# Fitting a nanobody to a bacterial BLUF domain

The surface this nanobody covers is a stretch of beta strands and adjoining loops on its target, a bacterial BLUF domain-containing protein.

Target sequence: MHHIIYLSLAVKPFTSEQLEKLLAVARRRNTELAITGILFYGNERFLQVLEGEEEAVRAVYASIKRDPRHQNIITYANKPITQRAFTLP

Starting binder: DVQLVESGGGLVQAGGSLGLSCAASGTSGFILIAGWYRQAPGKQREMVATSEIFGQTKYADSAKGRFTISRDNAKNTVYLQMNSLKPEDTAVYYCNYGILNPDTGLRNYWGQGTQVTVSS

Backbone model:
Amino acid sequence: MHHIIYLSLAVKPFTSEQLEKLLAVARRRNTELAITGILFYGNERFLQVLEGEEEAVRAVYASIKRDPRHQNIITYANKPITQRAFTLP
Amino acid sequence: DVQLVESGGGLVQAGGSLGLSCAASGTSGFILIAGWYRQAPGKQREMVATSEIFGQTKYADSAKGRFTISRDNAKNTVYLQMNSLKPEDTAVYYCNYGILNPDTGLRNYWGQGTQVTVSS
């Protein structure tokens, strides 16, 4: 079991509709990969926790880092954990 | 170790105002959610107001328009400004912090409570 925690800056402010679309895609992907976590957005910033199998979590984070809709990504954690903290994708 | 210290409770006349604060010490994580809950004698503890890390807030119907939650992230402190107080607001008020530590995960912490008494 592995987690990644990161903060990033949105390139442009997300509207509520844009955020809902982002969340829908993320939840579908995370469910398929057995990834759980949480995503916060505000003040043009994202804070996200991803939990799951190491390869899956690292692959998703690599894709997240390539996403042009945000920048200035800071990784706060990228390491093994003993158990999940979140139940929802 | 995380410790929460509430302050600002007391006795106030109906229609008055009171400000509560709750400071967290010993944390090295992210305060994802901070909030205020209350429990009156013989009743269950209920949510009053919550504030998420990026400023989104939620209020109980009984608090809307009268109470304002705010956060000072630099001081790891959450505040509750209570205006237009009513006798039914009499309760012990508790703060709750959901803290995400990068090393140990998500945990909830409760303060010891501060008494608010509103006299008619």

Structures and outcomes alike are computed rather than measured, with each effect drawn from a comparison of predicted interfaces. Numbering is sequential along each chain, not by an antibody scheme. Every swap is made in the binder's recognition loops, CDR1 to CDR3, and each design is built from and compared with the reference, the best design so far.

## The CDR1 and CDR3 contacts

Design 1. For binding to the target, is the variant with F30M, G105P and L106A an upgrade or a downgrade?

Result: A large predicted upgrade, and it becomes the reference. Flexible M30 keeps the phenylalanine's contacts with target L47 and Y76 and adds L7. P105 rests on target I81 and Q83, where glycine has no steady partner, and the smaller A106 still meets target F86. Binder L32, I33 and P102 also pick up target L47, F40 and Y76, respectively. The fit looks closer overall, but this design alone cannot divide the credit.

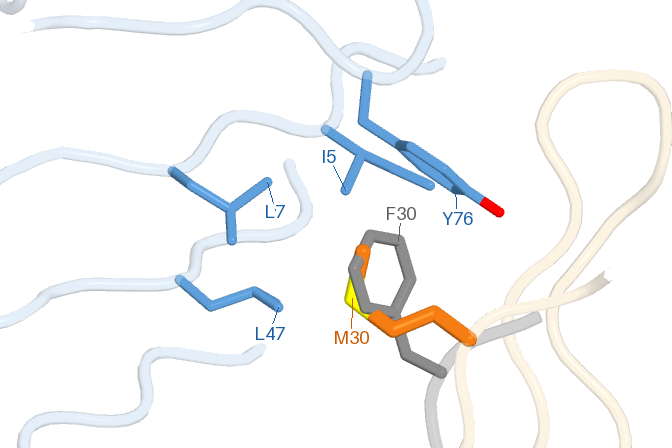
F30M beside target I5, L7, L47 and Y76, with the old side chain gray, the new one orange and target residues blue. Throughout, dashed lines are the polar contacts of just the one model drawn; only those that persist from model to model count as bonds in the text.

## Around target F40 and L47

Design 2. How does I53P affect the thermodynamic favorability of binding?

Result: It is predicted to go up, and P53 joins the reference. Isoleucine lies against target F40, while proline touches L47 as well. The wider nonpolar contact may help, as may a stiffer CDR2.

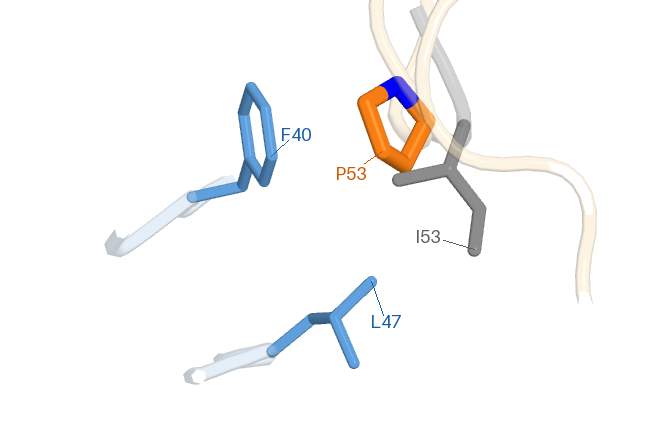
I53P beside target F40 and L47.

Design 3. Would L32W, E52P and P102L together be a gain or a loss for binding?

Result: A large predicted loss, so the reference stays. In the reference, L32 touches target F40 and L47, E52 touches F40, and P102 lies on target Y76 with a backbone hydrogen bond to H3. The variant cannot be placed reliably on the target. Tryptophan's bulk or the altered prolines could distort the loops, but no swap is isolated.

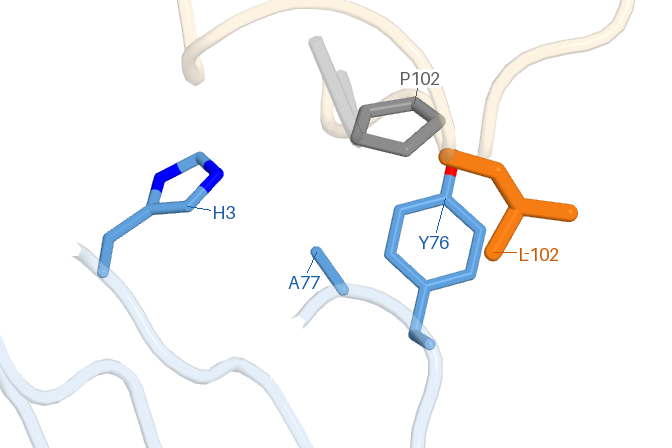
P102L laid onto the reference pose, near target H3, Y76 and A77.

Design 4. How is binding affected by F54Y, L100W and T104Y?

Result: Very negatively, in the prediction, and the swaps are dropped. In the reference, F54 nestles among target F40, Y41, G42, R45, F46 and L47. Binder L100 meets target I5 and V49, with a backbone hydrogen bond to Y76, and binder T104 only grazes target H3 and I81. No dependable arrangement emerges for the variant. Each swap adds bulk, so crowding is plausible.

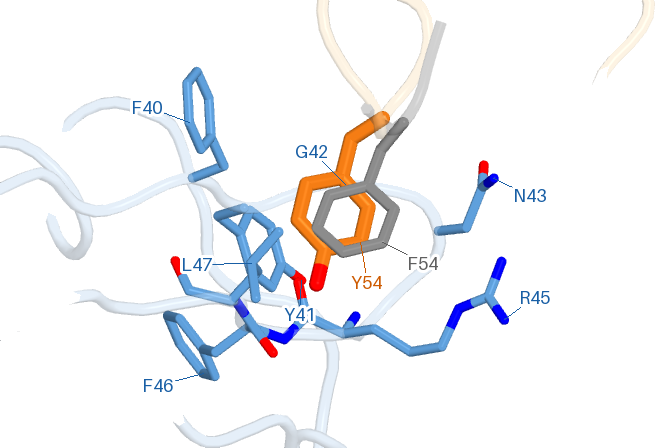
F54Y laid onto the reference pose, among target F40, Y41, G42, R45, F46 and L47.

Design 5. A colleague thinks the L32F variant binds more poorly than the reference. Does the prediction agree?

Result: No, it is predicted to bind more strongly and becomes the reference. Leucine touches target F40 and L47, whereas phenylalanine spans F40 and F86. Binder L100 gains target L47, and binder I33 loses target F40. A ring that links aromatic neighbors probably fills this patch better.

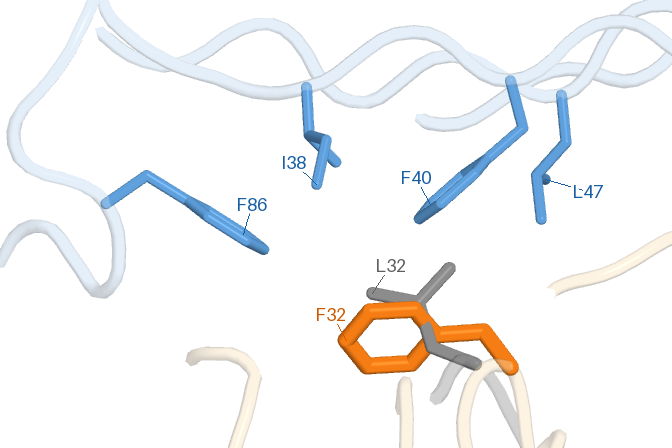
L32F beside target I38, F40, L47 and F86.

## The target loops at Q83 and N43

Design 6. Is the P105Y variant an upgrade or a downgrade?

Result: A predicted downgrade, so proline stays. Tyrosine keeps the contact with target Q83 but loses I81. Binder T104 gains a backbone hydrogen bond to target H3, while binder L100 loses its own to target Y76. This suggests that CDR3 shifts without the proline.

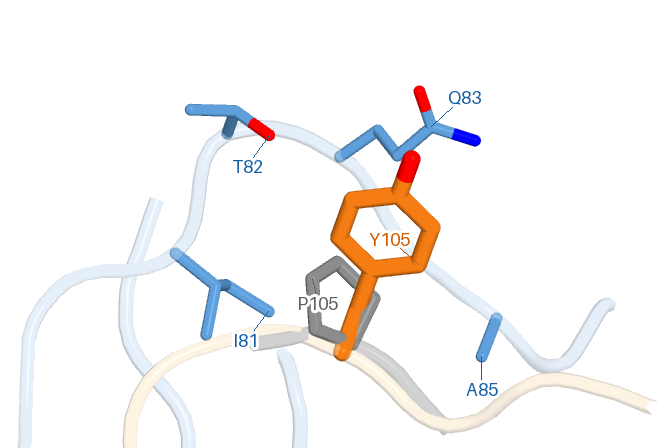
P105Y beside target I81, T82, Q83 and A85.

Design 7. What does F54L do to the favorability of binding?

Result: The computed favorability goes down, and F54 stays. Leucine retains target F40, Y41, G42, R45 and F46 and adds a backbone hydrogen bond to N43, but no longer reaches L47. The new bond apparently cannot make up for the ring's broader nonpolar surface.

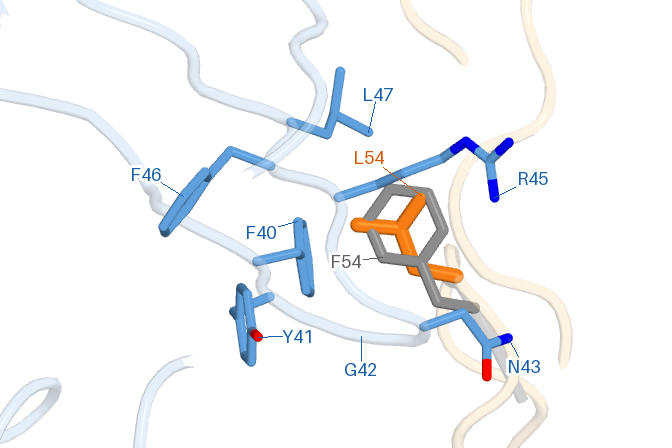
F54L among target F40, Y41, G42, N43, R45, F46 and L47.

## Near target H3 and K79

Design 8. Would P102G be a gain or a loss for binding?

Result: A large predicted loss, and it is not kept. Proline sits against target Y76 and has a backbone hydrogen bond to H3, while the glycine variant has no trustworthy placement. Glycine could in principle make that bond, so lost ring packing or a looser loop is the likelier cause.

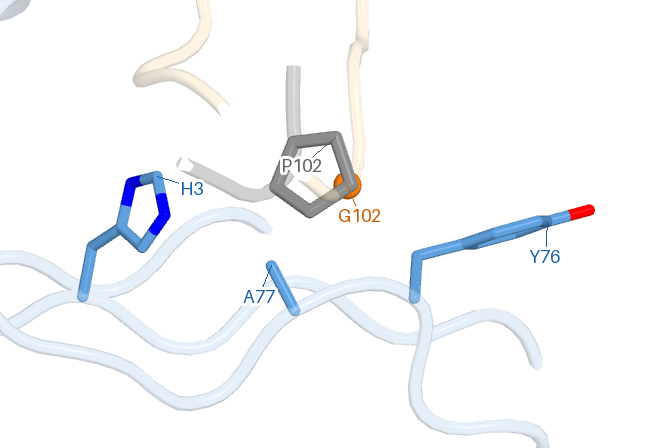
P102G near target H3, Y76 and A77.

Design 9. How is binding affected by D103E?

Result: Hardly at all, as modelled, and D103 stays. Both acids form a salt bridge with target K79. The longer glutamate also lies against that lysine, with no evident benefit, so the pairing seems to tolerate either length.

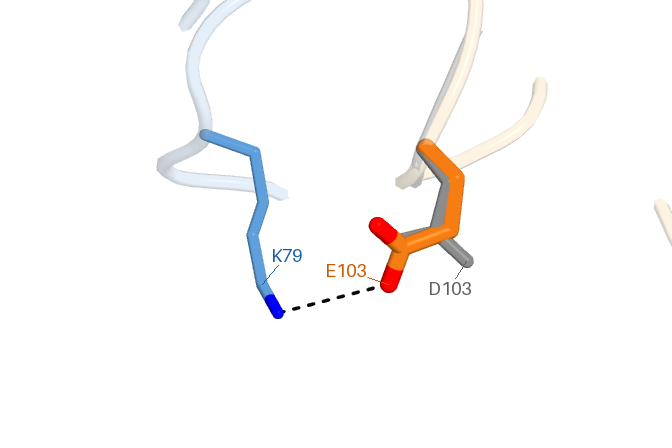
D103E beside target K79.

## The hydrophobic face of the strands

Design 10. A colleague thinks the variant with F32L, F54P and D103S binds more poorly than the reference. Does the prediction agree?

Result: Yes, predicted binding is far poorer, and the reference stands. The swaps remove the ring spanning target F40 and F86, the ring beside target Y41 and F46, and the charge paired with target K79. The variant's position is too uncertain to show its contacts, and any of these changes could contribute.

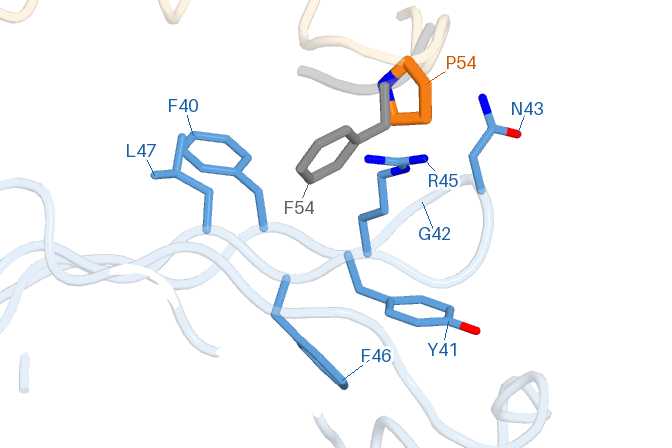
F54P laid onto the reference pose, among target F40, Y41, G42, R45, F46 and L47.

Design 11. Is the P53I variant an upgrade or a downgrade?

Result: Neither; it is a predicted sideways move, and P53 stays. Isoleucine now touches both target F40 and L47, as proline does, and binder M30 regains a contact with target L7 that has lapsed in the reference. Proline's advantage in design 2 thus seems to depend on its surroundings, which now include binder F32.

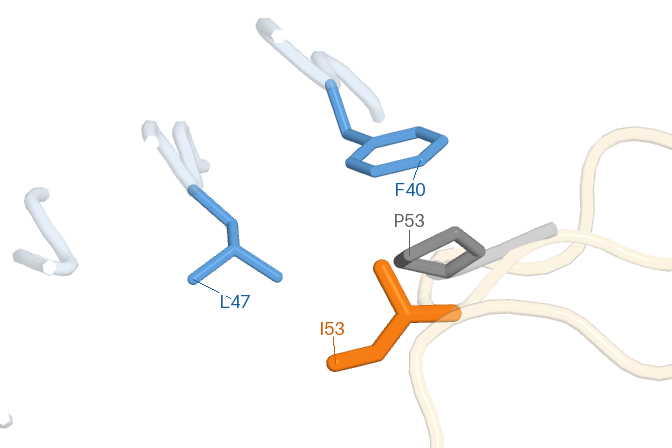
P53I beside target F40 and L47.

Design 12. How does L100R affect the thermodynamic favorability of binding?

Result: It is predicted to fall steeply, so L100 stays. Leucine sits among target I5, L47 and V49, with a backbone hydrogen bond to Y76. The arginine variant finds no convincing fit, probably because a long, charged side chain is costly to bury among these hydrocarbons.

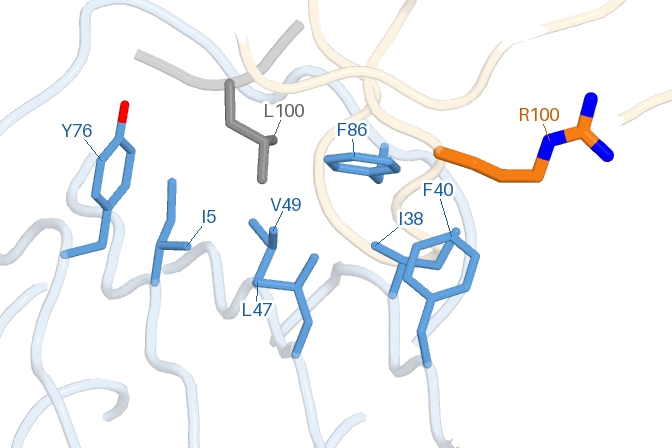
L100R laid onto the reference pose, near target I5, F40, L47, V49, Y76 and F86.

Design 13. Would P53Y be a gain or a loss for binding?

Result: Neither one, by prediction, and the reference is unchanged. Tyrosine keeps target L47 and trades F40 for L7, while binder L100 picks up target F86. The position appears to have room for quite different shapes.

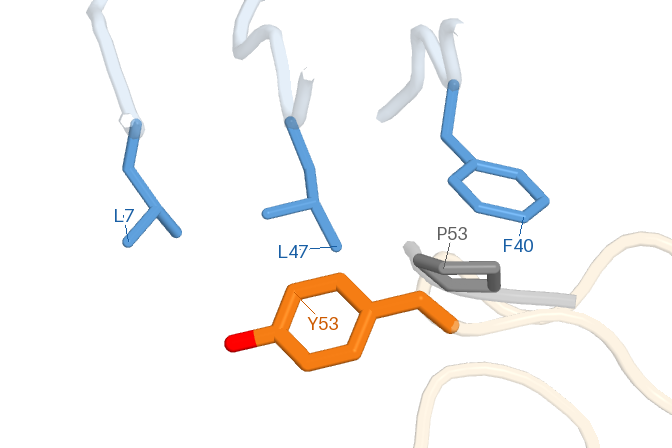
P53Y beside target L7, F40 and L47.

## Beside target Y76 and F86

Design 14. How is binding affected by G29S?

Result: Very negatively, as computed, and glycine stays. G29 only brushes target Y76, and the variant cannot be positioned with confidence, so the contacts do not explain the result. CDR1 may need a backbone shape or a tight clearance that glycine allows.

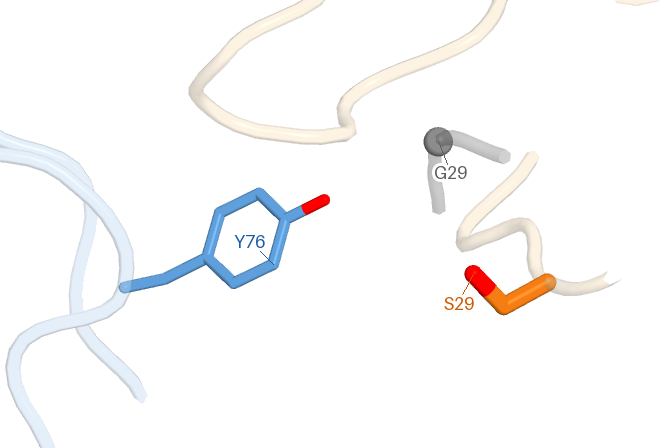
G29S laid onto the reference pose, near target Y76.

Design 15. A colleague thinks the A106L variant binds more poorly than the reference. Does the prediction agree?

Result: Yes, it is expected to bind far more poorly, and A106 stays. Leucine adds target A85 to alanine's contact with F86, but binder F32 loses target F86 and binder P105 loses target Q83. The larger side chain seems to displace its neighbors. This also suggests that L106A contributes to the gain in design 1, although the background differs.

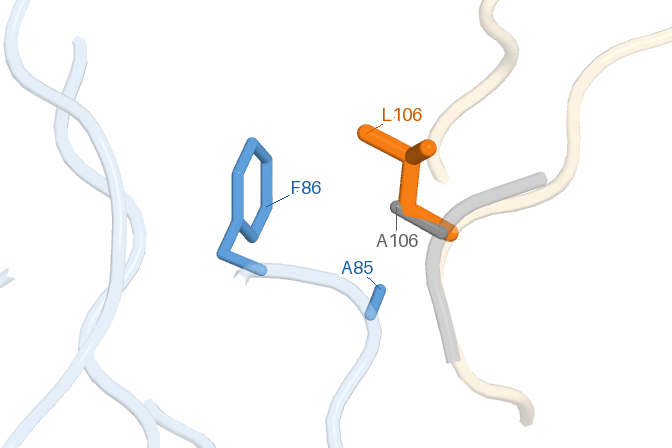
A106L beside target A85 and F86.

## Across CDR3 and CDR2

Design 16. Is the variant with N101P, P102H and P105T an upgrade or a downgrade?

Result: A large predicted downgrade, and it is set aside. In the reference, N101 skims target H3, I5 and Y76, P102 engages target H3 and Y76, and P105 rests on target I81 and Q83. The variant's contacts cannot be read reliably. Removing those prolines fits the losses in designs 6 and 8, while the effect of N101P alone is unknown.

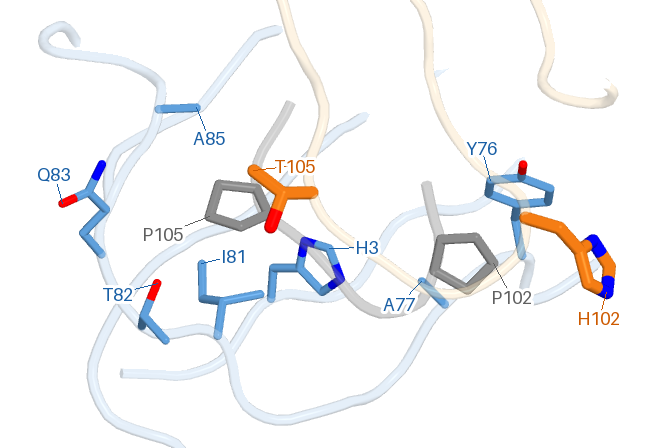
P105T and P102H laid onto the reference pose, near target H3, Y76, I81 and Q83.

Design 17. What do E52K, F54G and T104L do to the favorability of binding?

Result: It drops sharply in the prediction, and the reference holds. The swaps reverse a charge beside target F40, strip out the ring that reaches from target F40 to L47, and enlarge a residue only lightly touching target H3 and I81. No well-defined complex emerges. Design 7 makes the missing ring a reasonable suspect, though the other swaps may contribute.

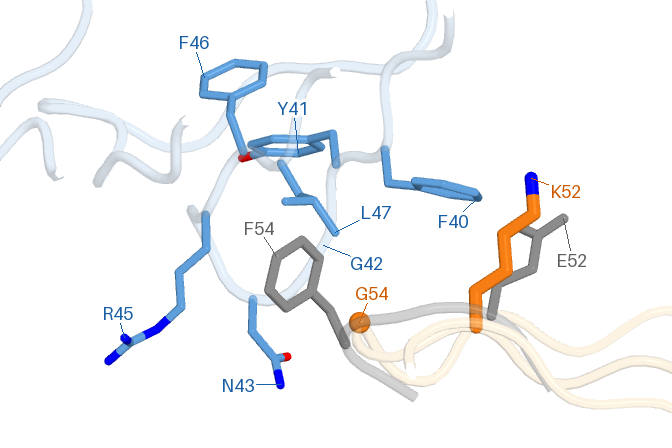
F54G and E52K laid onto the reference pose, among target F40, Y41, G42, R45, F46 and L47.

## The whole interface

The best overall is design 5, which carries F30M, L32F, I53P, G105P and L106A. It is predicted to bind far better than the starting binder, and its interface is modelled with confidence.

Final binder: DVQLVESGGGLVQAGGSLGLSCAASGTSGMIFIAGWYRQAPGKQREMVATSEPFGQTKYADSAKGRFTISRDNAKNTVYLQMNSLKPEDTAVYYCNYGILNPDTPARNYWGQGTQVTVSS

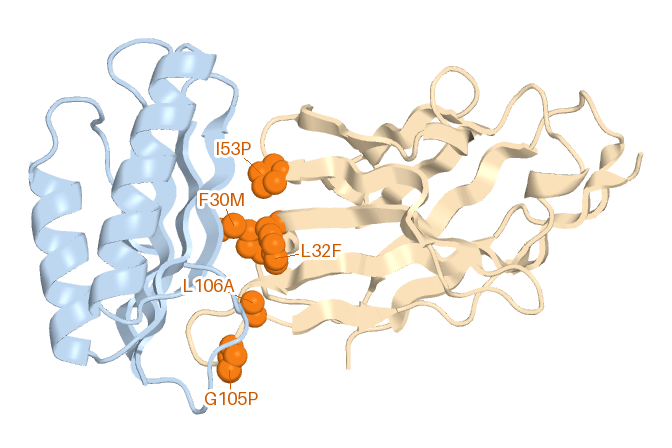
The final complex, with the target pale blue, the binder pale orange and side chains that differ from the start as orange spheres.

The predictions favor a binder that covers the target's hydrophobic strands with well-sized nonpolar side chains. Binder F32 spans target F40 and F86, binder F54 fills the patch from target F40 to L47, and binder L100 sits on target I5, L47 and V49. Binder M30 covers target L47 and Y76, although its own contribution is never isolated. In CDR3, the predictions favor prolines at 102 and 105 and a small alanine at 106.

Binder position 53 accepts proline, isoleucine or tyrosine in the final background, and either acid at 103 pairs with target K79. The changes to avoid, on these predictions, are arginine at 100, a smaller side chain at 54, more bulk at 106, replacement of either CDR3 proline, and even a side chain as small as serine's at binder G29.